# A nanobody against an Imm33-like domain

The starting design is a 114-residue nanobody set against an Imm33-like domain-containing protein from Paraburkholderia. All structures and binding outcomes here are computational estimates, and none has been measured.

Target: MKNKSDTLEDLQKETCRKYDLSAIAPEGTVAVALDTIGKFPIYGERVALKDGEEVSWFFHCKSFFSKVDSYKSVQTEQLKDILPAASKFLGLPHGSGFVLDAEGNEQVWAIQNGAMGVRVQSHI

Starting binder: QVQLVESGGGLVQVGGSLRLSCVVSGSVSSLELMGWYRQAPGKRREMVADIRDDGTTNYAGSVKGRFTISRDNAKKTSYLQMNNVKPEDTGVYYCRLNAGWVYWGQGTQVTVSS

Structure prediction before any mutation:
């Protein structure tokens, strides 16, 4: 379904609102393990930015841990074409992450007030 | 239900050593990646170290050469050996498990004092 209220920014705000989080706009560039695209689960993590860093988001598909050399920089606006199911999570605050499986079940974790909160939402 | 329980935190002198343990209870399909993260007051949580089921390790630059992660699959336990600790190592340490889903422990406090 297409309408003007389904903008990517609106979806990001709705996703954050679902988990009682305030959306924080993503940076213009994200990191994606492109050789994993098409597999599940989809993992995304938004790390804290250190001085001078411009990339906070790291995405990969299927269980592998970071080989930093396998991530490629991607313009954030292109994520909807490369990994569309992940785009709604882009507003999650730094320190957050998510898992999305092939059945549409999702898990989100975030730090609130200095404590870890983990939330799971099953596919309806 | 899966639970991760950290232990071994406490007070340690600068230059000292401390060993953290994380025990996984409950049914999981696999122990794909076990890790440790930390959070100092007023700061965001950062990765400290992780270890894959094949034994491959990864460390934050700030702890390389001082901290060692290991795991005992039979006990469903990961360990973080913290040597030559510094004041900046103070914080709450959380264990993490990737086993399809991601699981987090409740955290254990480590405080480095002079």
């Amino acid at each position: 379904m297409k309408n003007k209220s389904d903008t990517l920014e609106d979806l990001q705000k709705e996703t954050c609102r679902k988990y009682d989080l305030s959306a924080i706009a993503p940076e213009g560039t994200v990191a994606v393990a492109l050789d994993t695209i098409g597999k599940f689960p989809i993992y995304g993590e938004r790390v804290a930015l250190k001085d001078g860093e411009e990339v906070s988001w790291f995405f990969h598909c299927k269980s592998f841990f970071s080989k930093v050399d396998s991530y490629k920089s991607v313009q954030t606006e292109q994520l909807k074409d490369i990994l569309p199911a992940a785009s709604k999570f882009l507003g999650l605050p730094h320190g957050s992450g998510f898992v999305l499986d092939a059945e549409g079940n999702e898990q989100v974790w975030a730090i609130q007030n200095g404590a870890m909160g983990v939330r799971v939402q099953s596919h309806i | 239900q899966v639970q991760l329980v950290e232990s071994g935190g406490g007070l340690v002198q600068v230059g000292g050593s401390l060993r953290l343990s994380c025990v996984v209870s409950g049914s999981v399909s696999s122990l794909e990646l076990m890790g440790w993260y930390r959070q100092a007051p007023g700061k965001r949580r950062e990765m400290v170290a992780d270890i894959r089921d094949d034994g491959t390790t990864n460390y934050a630059g700030s702890v390389k050469g001082r901290f060692t992660i290991s795991r005992d699959n039979a006990k469903k336990t990961s360990y973080l050996q913290m040597n030559n600790v510094k004041p900046e190592d103070t914080g709450v340490y959380y264990c993490r498990l990737n086993a399809g889903w991601v699981y987090w422990g409740q955290g254990t406090q480590v405080t480095v004092s002079s």

The binder's CDR3 loop lies along the target's strands. Its R96 forms a salt bridge with target E45, W101 rests on target V99 and N105 through Q107, and the backbones of G100 and V102 hydrogen-bond to target Y43 and Q107, respectively. R52 and T56 of CDR2 meet the target's helical F65, while framework residues cover target W109, I111 and their surroundings.

Numbering is sequential along each chain, not by an antibody scheme. Every substitution is in the binder, and each step is built on and compared with the best design so far.

## 1. T56I and N98D

Binder T56 rests against target F65, and N98 in CDR3 grazes target Y43. The complex bearing T56I and N98D is predicted to be about as tight as the starting one. The pose shifts and neither new side chain holds a steady contact, suggesting that the old contacts contribute little here. Neither substitution is kept.

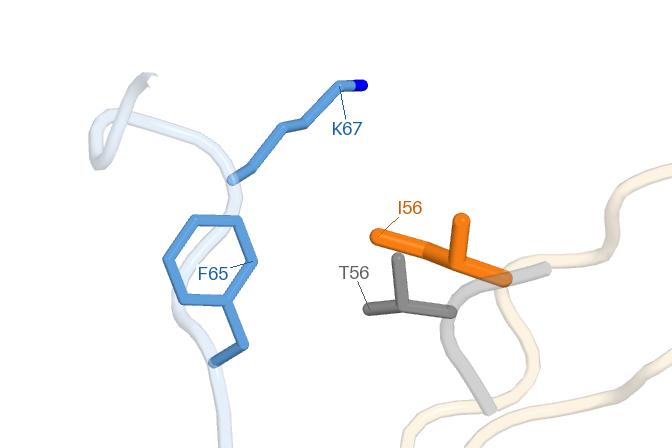
T56I near target F65 and K67, with the old side chain gray, the new one orange and target residues blue. These views use one predicted model apiece and draw its polar contacts as dashes; the description keeps to bonds found in a majority of the models.

## 2. N58Q and V102I

Binder N58 in CDR2 has no steady partner. V102 sits among target Y43, V99 and W109. The predicted effect of N58Q with V102I is improved engagement, and both are carried forward.

Q58 reaches target F65, I102 keeps the valine's contacts, and binder N98 now lies against target Y43 and hydrogen-bonds to it. Glutamine's reach or isoleucine's fuller fit in a hydrophobic patch could explain the gain.

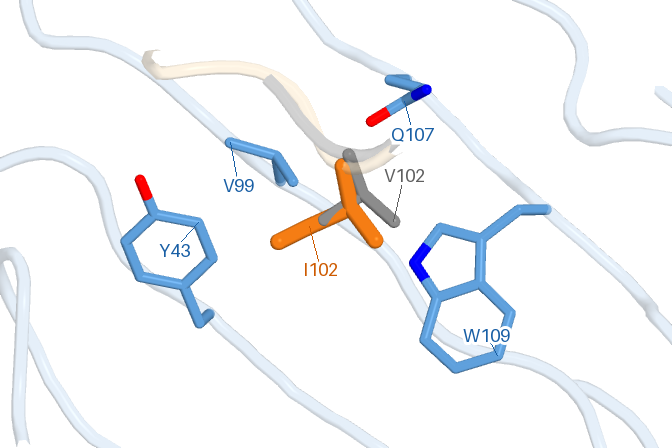
V102I with target Y43, V99, Q107 and W109.

## 3. L33Y and N98D

Binder L33 in CDR1 touches target F65, and N98 hydrogen-bonds to target Y43. Following L33Y and N98D, predicted binding is greatly reduced. No reliable pose emerges, so contacts cannot show whether the larger ring, the new charge or their combination is responsible.

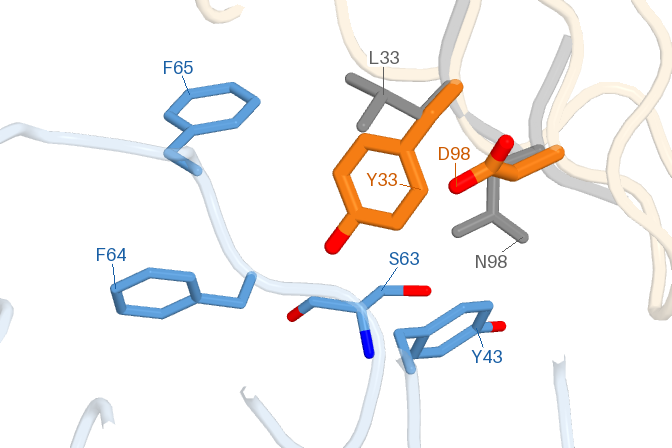
N98D and L33Y laid onto the earlier pose, near target Y43, F64 and F65.

## 4. T56I and N98L

This step replaces binder T56, against target F65, and N98, the partner of target Y43. It would seem that T56I and N98L leave predicted affinity much lower. I56 makes no lasting contact, while L98 touches target Y43 and S63. Leucine cannot form the amide's hydrogen bond, which may matter in this arrangement of the loop.

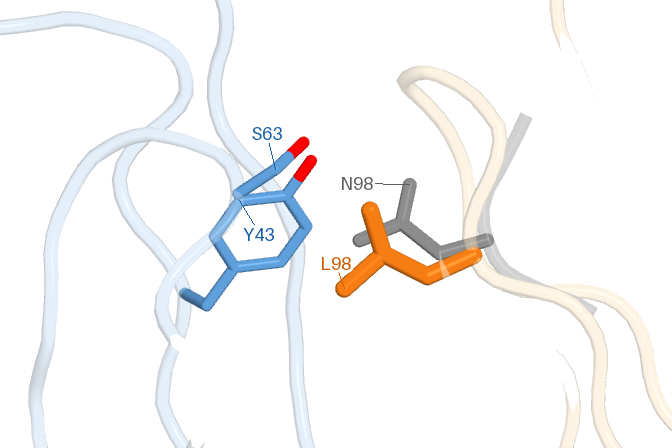
N98L with target Y43 and S63.

## 5. L33Y, T57I and N98S

Binder L33 contacts target F65, T57 only brushes it, and N98 bonds to target Y43. From what the model says, L33Y, T57I and N98S together likely diminish binding. Y33 and I57 reproduce the old contacts, but S98 scarcely reaches target Y43. Serine may be too short to preserve that link.

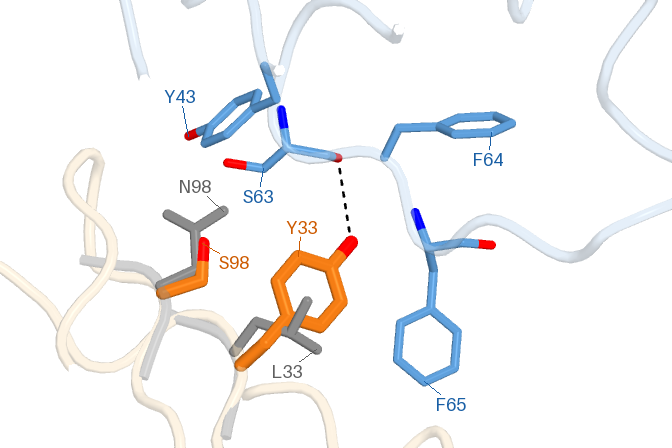
N98S and L33Y near target Y43, F64 and F65.

## 6. Q58D and N98D

Binder Q58 lies against target F65 and N98 against target Y43. Under Q58D and N98D, predicted binding is far worse, and the model cannot place the binder with confidence. Two neutral amides beside aromatic rings have become carboxylates, which may be costly to shield from water. The design from step 2 stands.

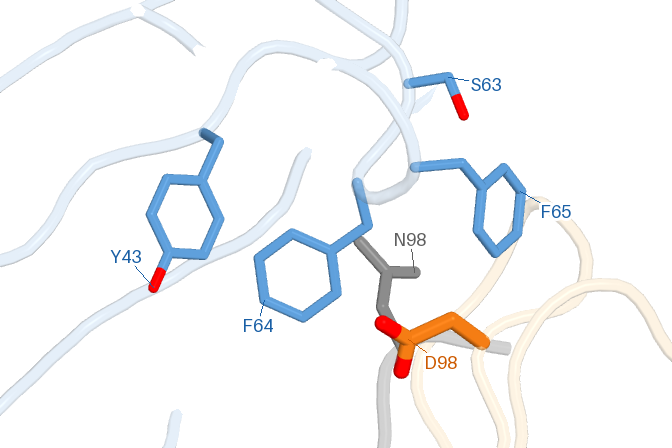
N98D near target Y43, S63, F64 and F65.

## 7. A99S and G100K

In the binder's CDR3, A99 has no steady contact and G100 meets target Y43 through a backbone hydrogen bond. The complex bearing A99S and G100K is predicted to be tighter, and both are carried forward.

K100 keeps the backbone bond, lies against target P41 and forms a salt bridge with target D101. S99 grazes target Y43 and S63. Binder E32 gains a hydrogen bond to the backbone of target F64, while N98 leaves target Y43 for F65. Lysine's long chain and complementary charge offer a plausible explanation, though its effect is not isolated.

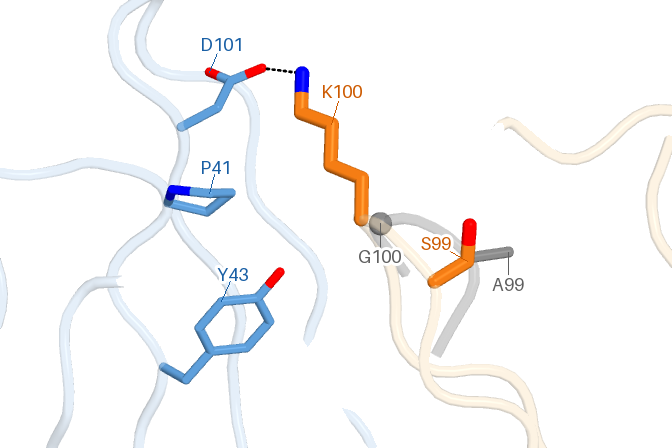
G100K and A99S near target P41, Y43 and D101.

## 8. R52K and R96Y

Binder R52 rests on target F65 and hydrogen-bonds to its backbone, while R96 pairs with target E45. The predicted effect of R52K with R96Y is sharply reduced engagement, with no dependable pose. Tyrosine cannot supply the salt bridge, and lysine lacks arginine's flat, hydrogen-bonding guanidinium group. Either loss could contribute.

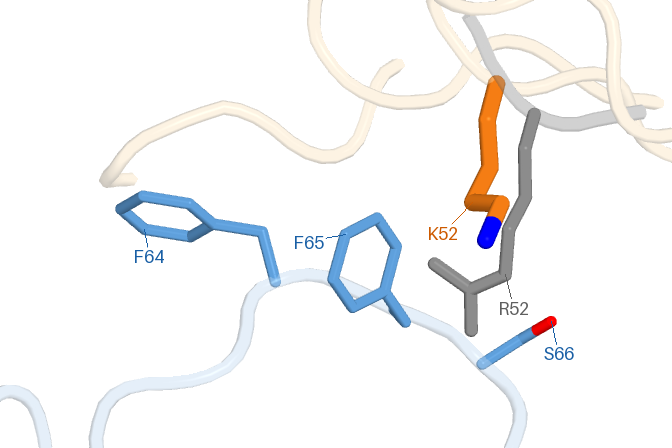
R52K near target F64, F65 and S66.

## 9. N98E and I102V

Binder N98 now touches target F65, and I102 touches target Y43 and W109. Following N98E and I102V, predicted binding is reduced.

The pose shifts, with E98 against target Y43 and V102 retaining the isoleucine's partners and adding target V99. Binder R44 and R45 gain salt bridges with target E53 and E45, respectively, but E32 loses its bond to target F64 and K100 leaves target P41. The new charge pairs apparently fail to offset the disturbance of the loops.

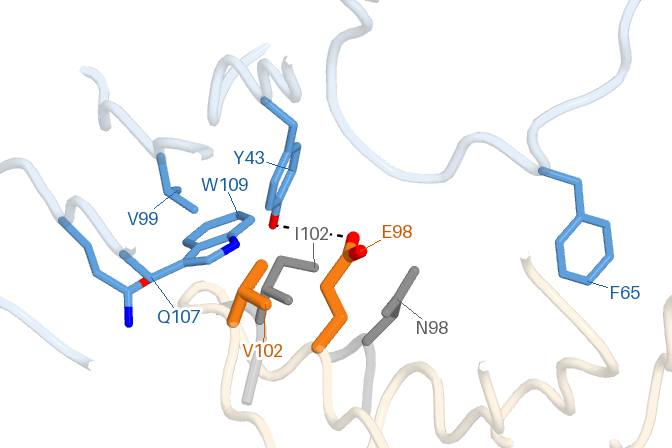
I102V and N98E near target Y43, F65, V99 and W109.

## 10. Q58R and I102G

Binder Q58 has no steady partner in this design, whereas I102 lies against target Y43 and W109. It would seem that Q58R and I102G leave predicted affinity far lower. The binder's placement becomes uncertain. Glycine removes the hydrophobic side chain and loosens a backbone that bonds to target Q107, a likely cost whatever the arginine does.

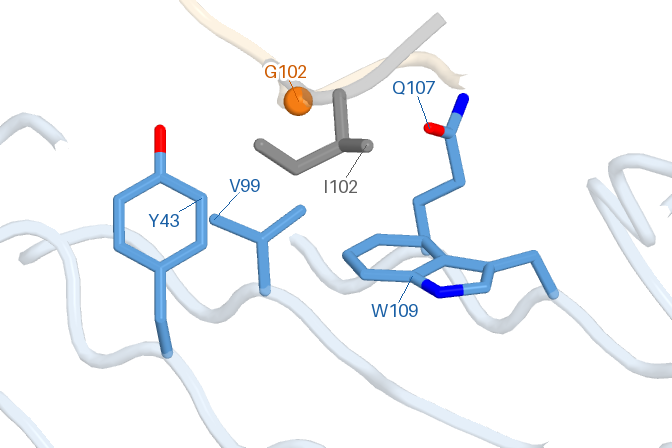
I102G with target Y43, V99, Q107 and W109.

## 11. S99G and I102L

Binder S99 lightly touches target Y43 and S63, and I102 occupies the aromatic patch at target Y43 and W109. From what the model says, S99G and I102L likely diminish binding severely. No convincing pose is found. Glycine adds flexibility, and leucine lacks the β-branching that helps isoleucine and valine favor an extended backbone, so CDR3 may hold its shape less well.

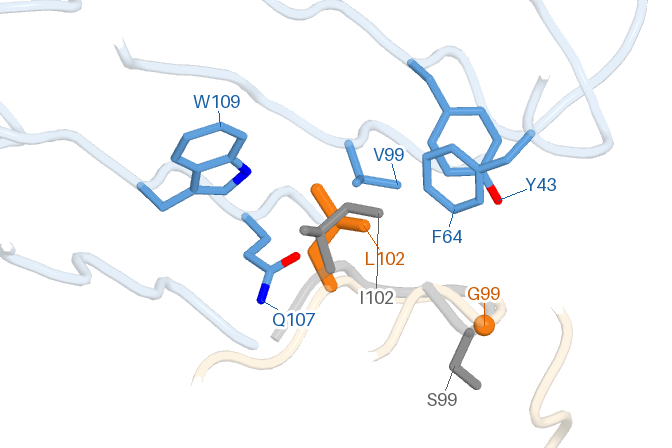
I102L and S99G near target Y43, V99 and W109.

## 12. E32Y and S99Y

Binder E32 sits against target S63 and F64 and hydrogen-bonds to the backbone of F64 and F65. S99 grazes target Y43 and S63. Under E32Y and S99Y, predicted binding is much worse, and the pose is unresolved. Two large rings may crowd the area around target S63, while also displacing the glutamate's hydrogen bonds.

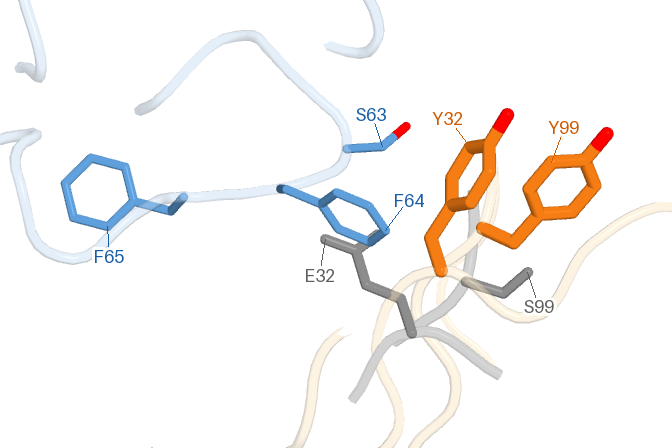
E32Y and S99Y near target S63, F64 and F65.

## 13. E32N, R52A and N98W

Binder E32 and R52 bond to the target backbone at F64 and F65, and N98 touches target F65. The complex bearing E32N, R52A and N98W is predicted to be far looser.

W98 hydrogen-bonds to target Y43 and touches H60 and S63, and binder R45 pairs with target E45. However, N32 keeps only a contact with target F64, and A52 has no steady partner. The lost backbone bonds may outweigh the added surface.

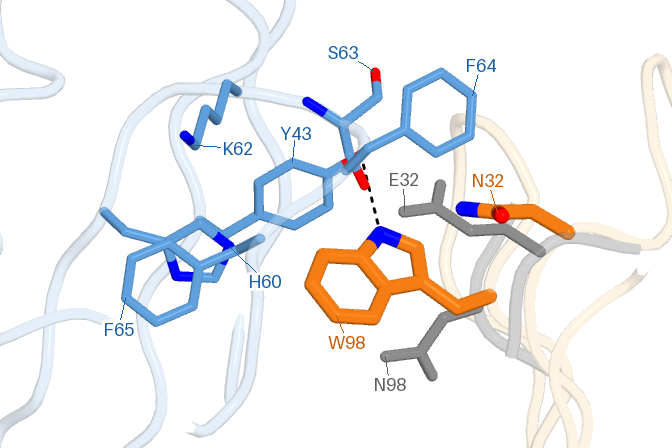
N98W and E32N near target Y43, H60, S63 and F64.

## 14. E32R, T56Y and W101E

Binder E32 bonds to the target backbone at F64 and F65, T56 brushes target K67, and W101 spans target V99, D101 and N105 through Q107. The predicted effect of E32R, T56Y and W101E is greatly weakened engagement, without a trustworthy pose. Replacing a broad ring with an acid near target D101 and E106 is probably unfavorable, as may be the charge reversal at binder position 32.

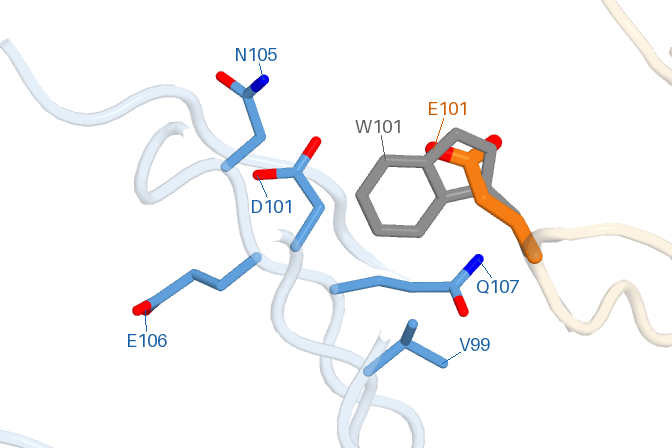
W101E laid onto the earlier pose, with target V99, D101, N105, E106 and Q107.

## 15. L33Y, D50T and N98D

Binder L33 and N98 both touch target F65, while D50 in CDR2 has no steady contact. Following L33Y, D50T and N98D, predicted binding is enhanced, and all three are carried forward.

Y33 covers target F65 and S66, and D98 lies against target F64 and F65. Binder R44 gains a hydrogen bond to the backbone of target A48, though it nears the like-charged K50, and binder E32 loses its bond to target F64.

L33Y and N98D fared badly in step 3, so context matters: D50T, A99S and G100K are all present now. T50 makes no steady target contact, but removing an acid there might help the binder accommodate one at 98.

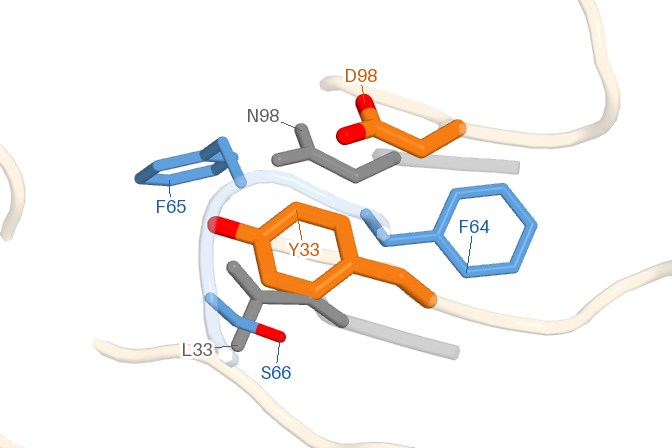
L33Y and N98D with target F64, F65 and S66.

## 16. Q58D and D98Y

Binder Q58 skims target S66, and D98 rests against target F64 and F65. It would seem that Q58D and D98Y leave predicted affinity much lower.

D58 has no steady partner, and Y98 turns to target Y43 and hydrogen-bonds to H60. The pose shifts, and binder Y94 and W104 leave target I111, although the framework finds other contacts. The bulky ring may push the binder from a better seat.

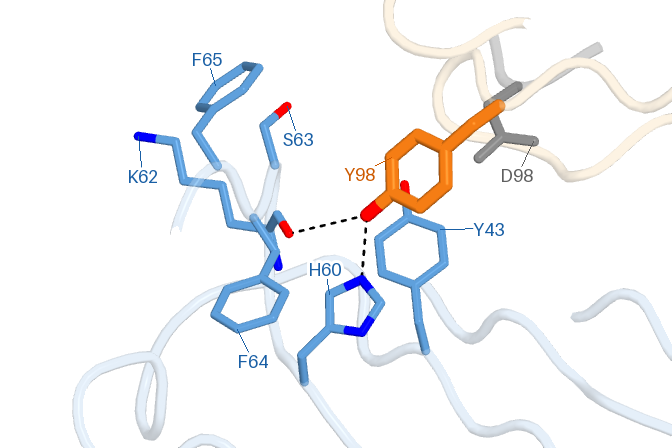
D98Y near target Y43, H60, F64 and F65.

## 17. S30N and S99L

Neither binder S30, in CDR1, nor S99 has a steady contact in this design. From what the model says, S30N and S99L likely diminish binding considerably.

N30 just reaches target F64, and L99 target Y43. In the shifted pose, binder Y33 leaves target F65, R44 loses its bond to target A48, and Y94 leaves target I111. Residues without steady contacts may still shape the loops that make them.

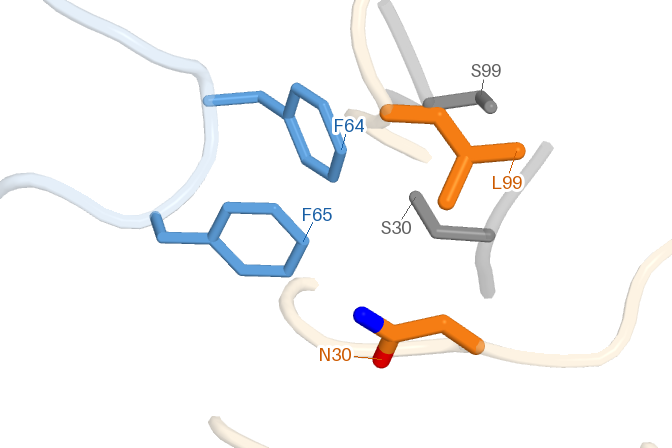
S99L and S30N near target F64 and F65.

## 18. Y33K, R96P and D98I

Binder Y33 and D98 both meet target F65, and R96 pairs with target E45. Under Y33K, R96P and D98I, predicted binding is far worse, with no credible pose. Proline removes the salt bridge and constrains the base of CDR3, while both partners of target F65 change, so the cause cannot be singled out.

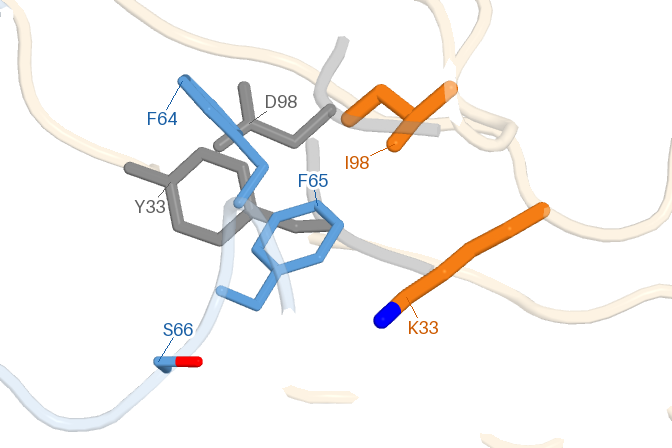
D98I and Y33K near target F64, F65 and S66.

## 19. S30V and Y33S

Binder S30 has no steady partner, and Y33 covers target F65 and S66. The complex bearing S30V and Y33S is predicted to be looser. Neither new residue holds a contact, and the pose shifts, taking binder Y94 and W104 off target I111 as W104 moves to M116. Serine probably cannot replace the ring's coverage of the helix.

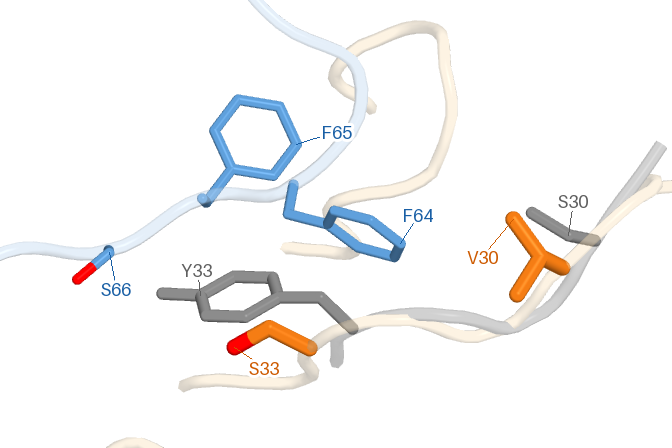
Y33S and S30V near target F64, F65 and S66.

## The resulting design and the target's preferences

The best design overall comes from step 15 and carries L33Y, D50T, N58Q, N98D, A99S, G100K and V102I. It is predicted to bind far better than the start, with a confidently modelled interface.

Final binder: QVQLVESGGGLVQVGGSLRLSCVVSGSVSSLEYMGWYRQAPGKRREMVATIRDDGTTQYAGSVKGRFTISRDNAKKTSYLQMNNVKPEDTGVYYCRLDSKWIYWGQGTQVTVSS

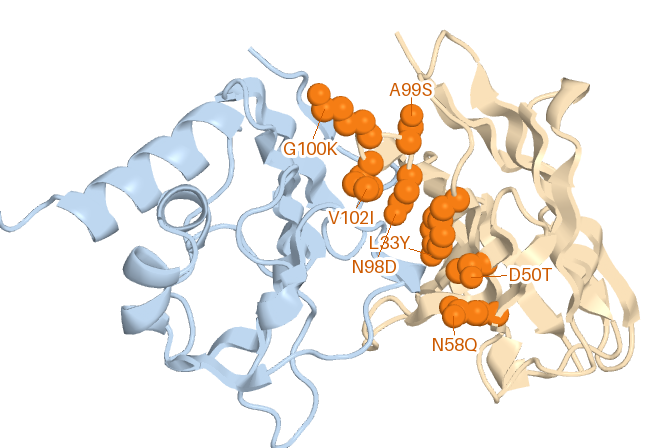
The final complex, with the target pale blue, the binder pale orange and side chains that differ from the start as orange spheres.

Along the target's strands, the predictions favor a CDR3 with positive charges at binder positions 96 and 100, facing target E45 and D101. They favor tryptophan at 101, over target V99 and N105 through Q107, and a β-branched hydrophobic residue at 102, preferably isoleucine, against target Y43 and W109. Backbone hydrogen bonds to target Y43 and Q107 secure this loop, while binder Y94 and W104 cover target I111 and R44 pairs with target E53.

Around target F64 through S66, the predictions favor tyrosine at binder position 33 and aspartate at 98, but only in the company of the other retained substitutions. They also favor keeping binder E32 and R52, and a small polar residue at 99.

Designs fare poorly in the predictions when they remove R96 or W101, put large side chains at 98 or 99, introduce glycine at 99 or 102, or place a charge at 58. Since substitutions always come in groups, these preferences remain inferences. Extra contacts repeatedly fail to compensate when the established ones are disturbed.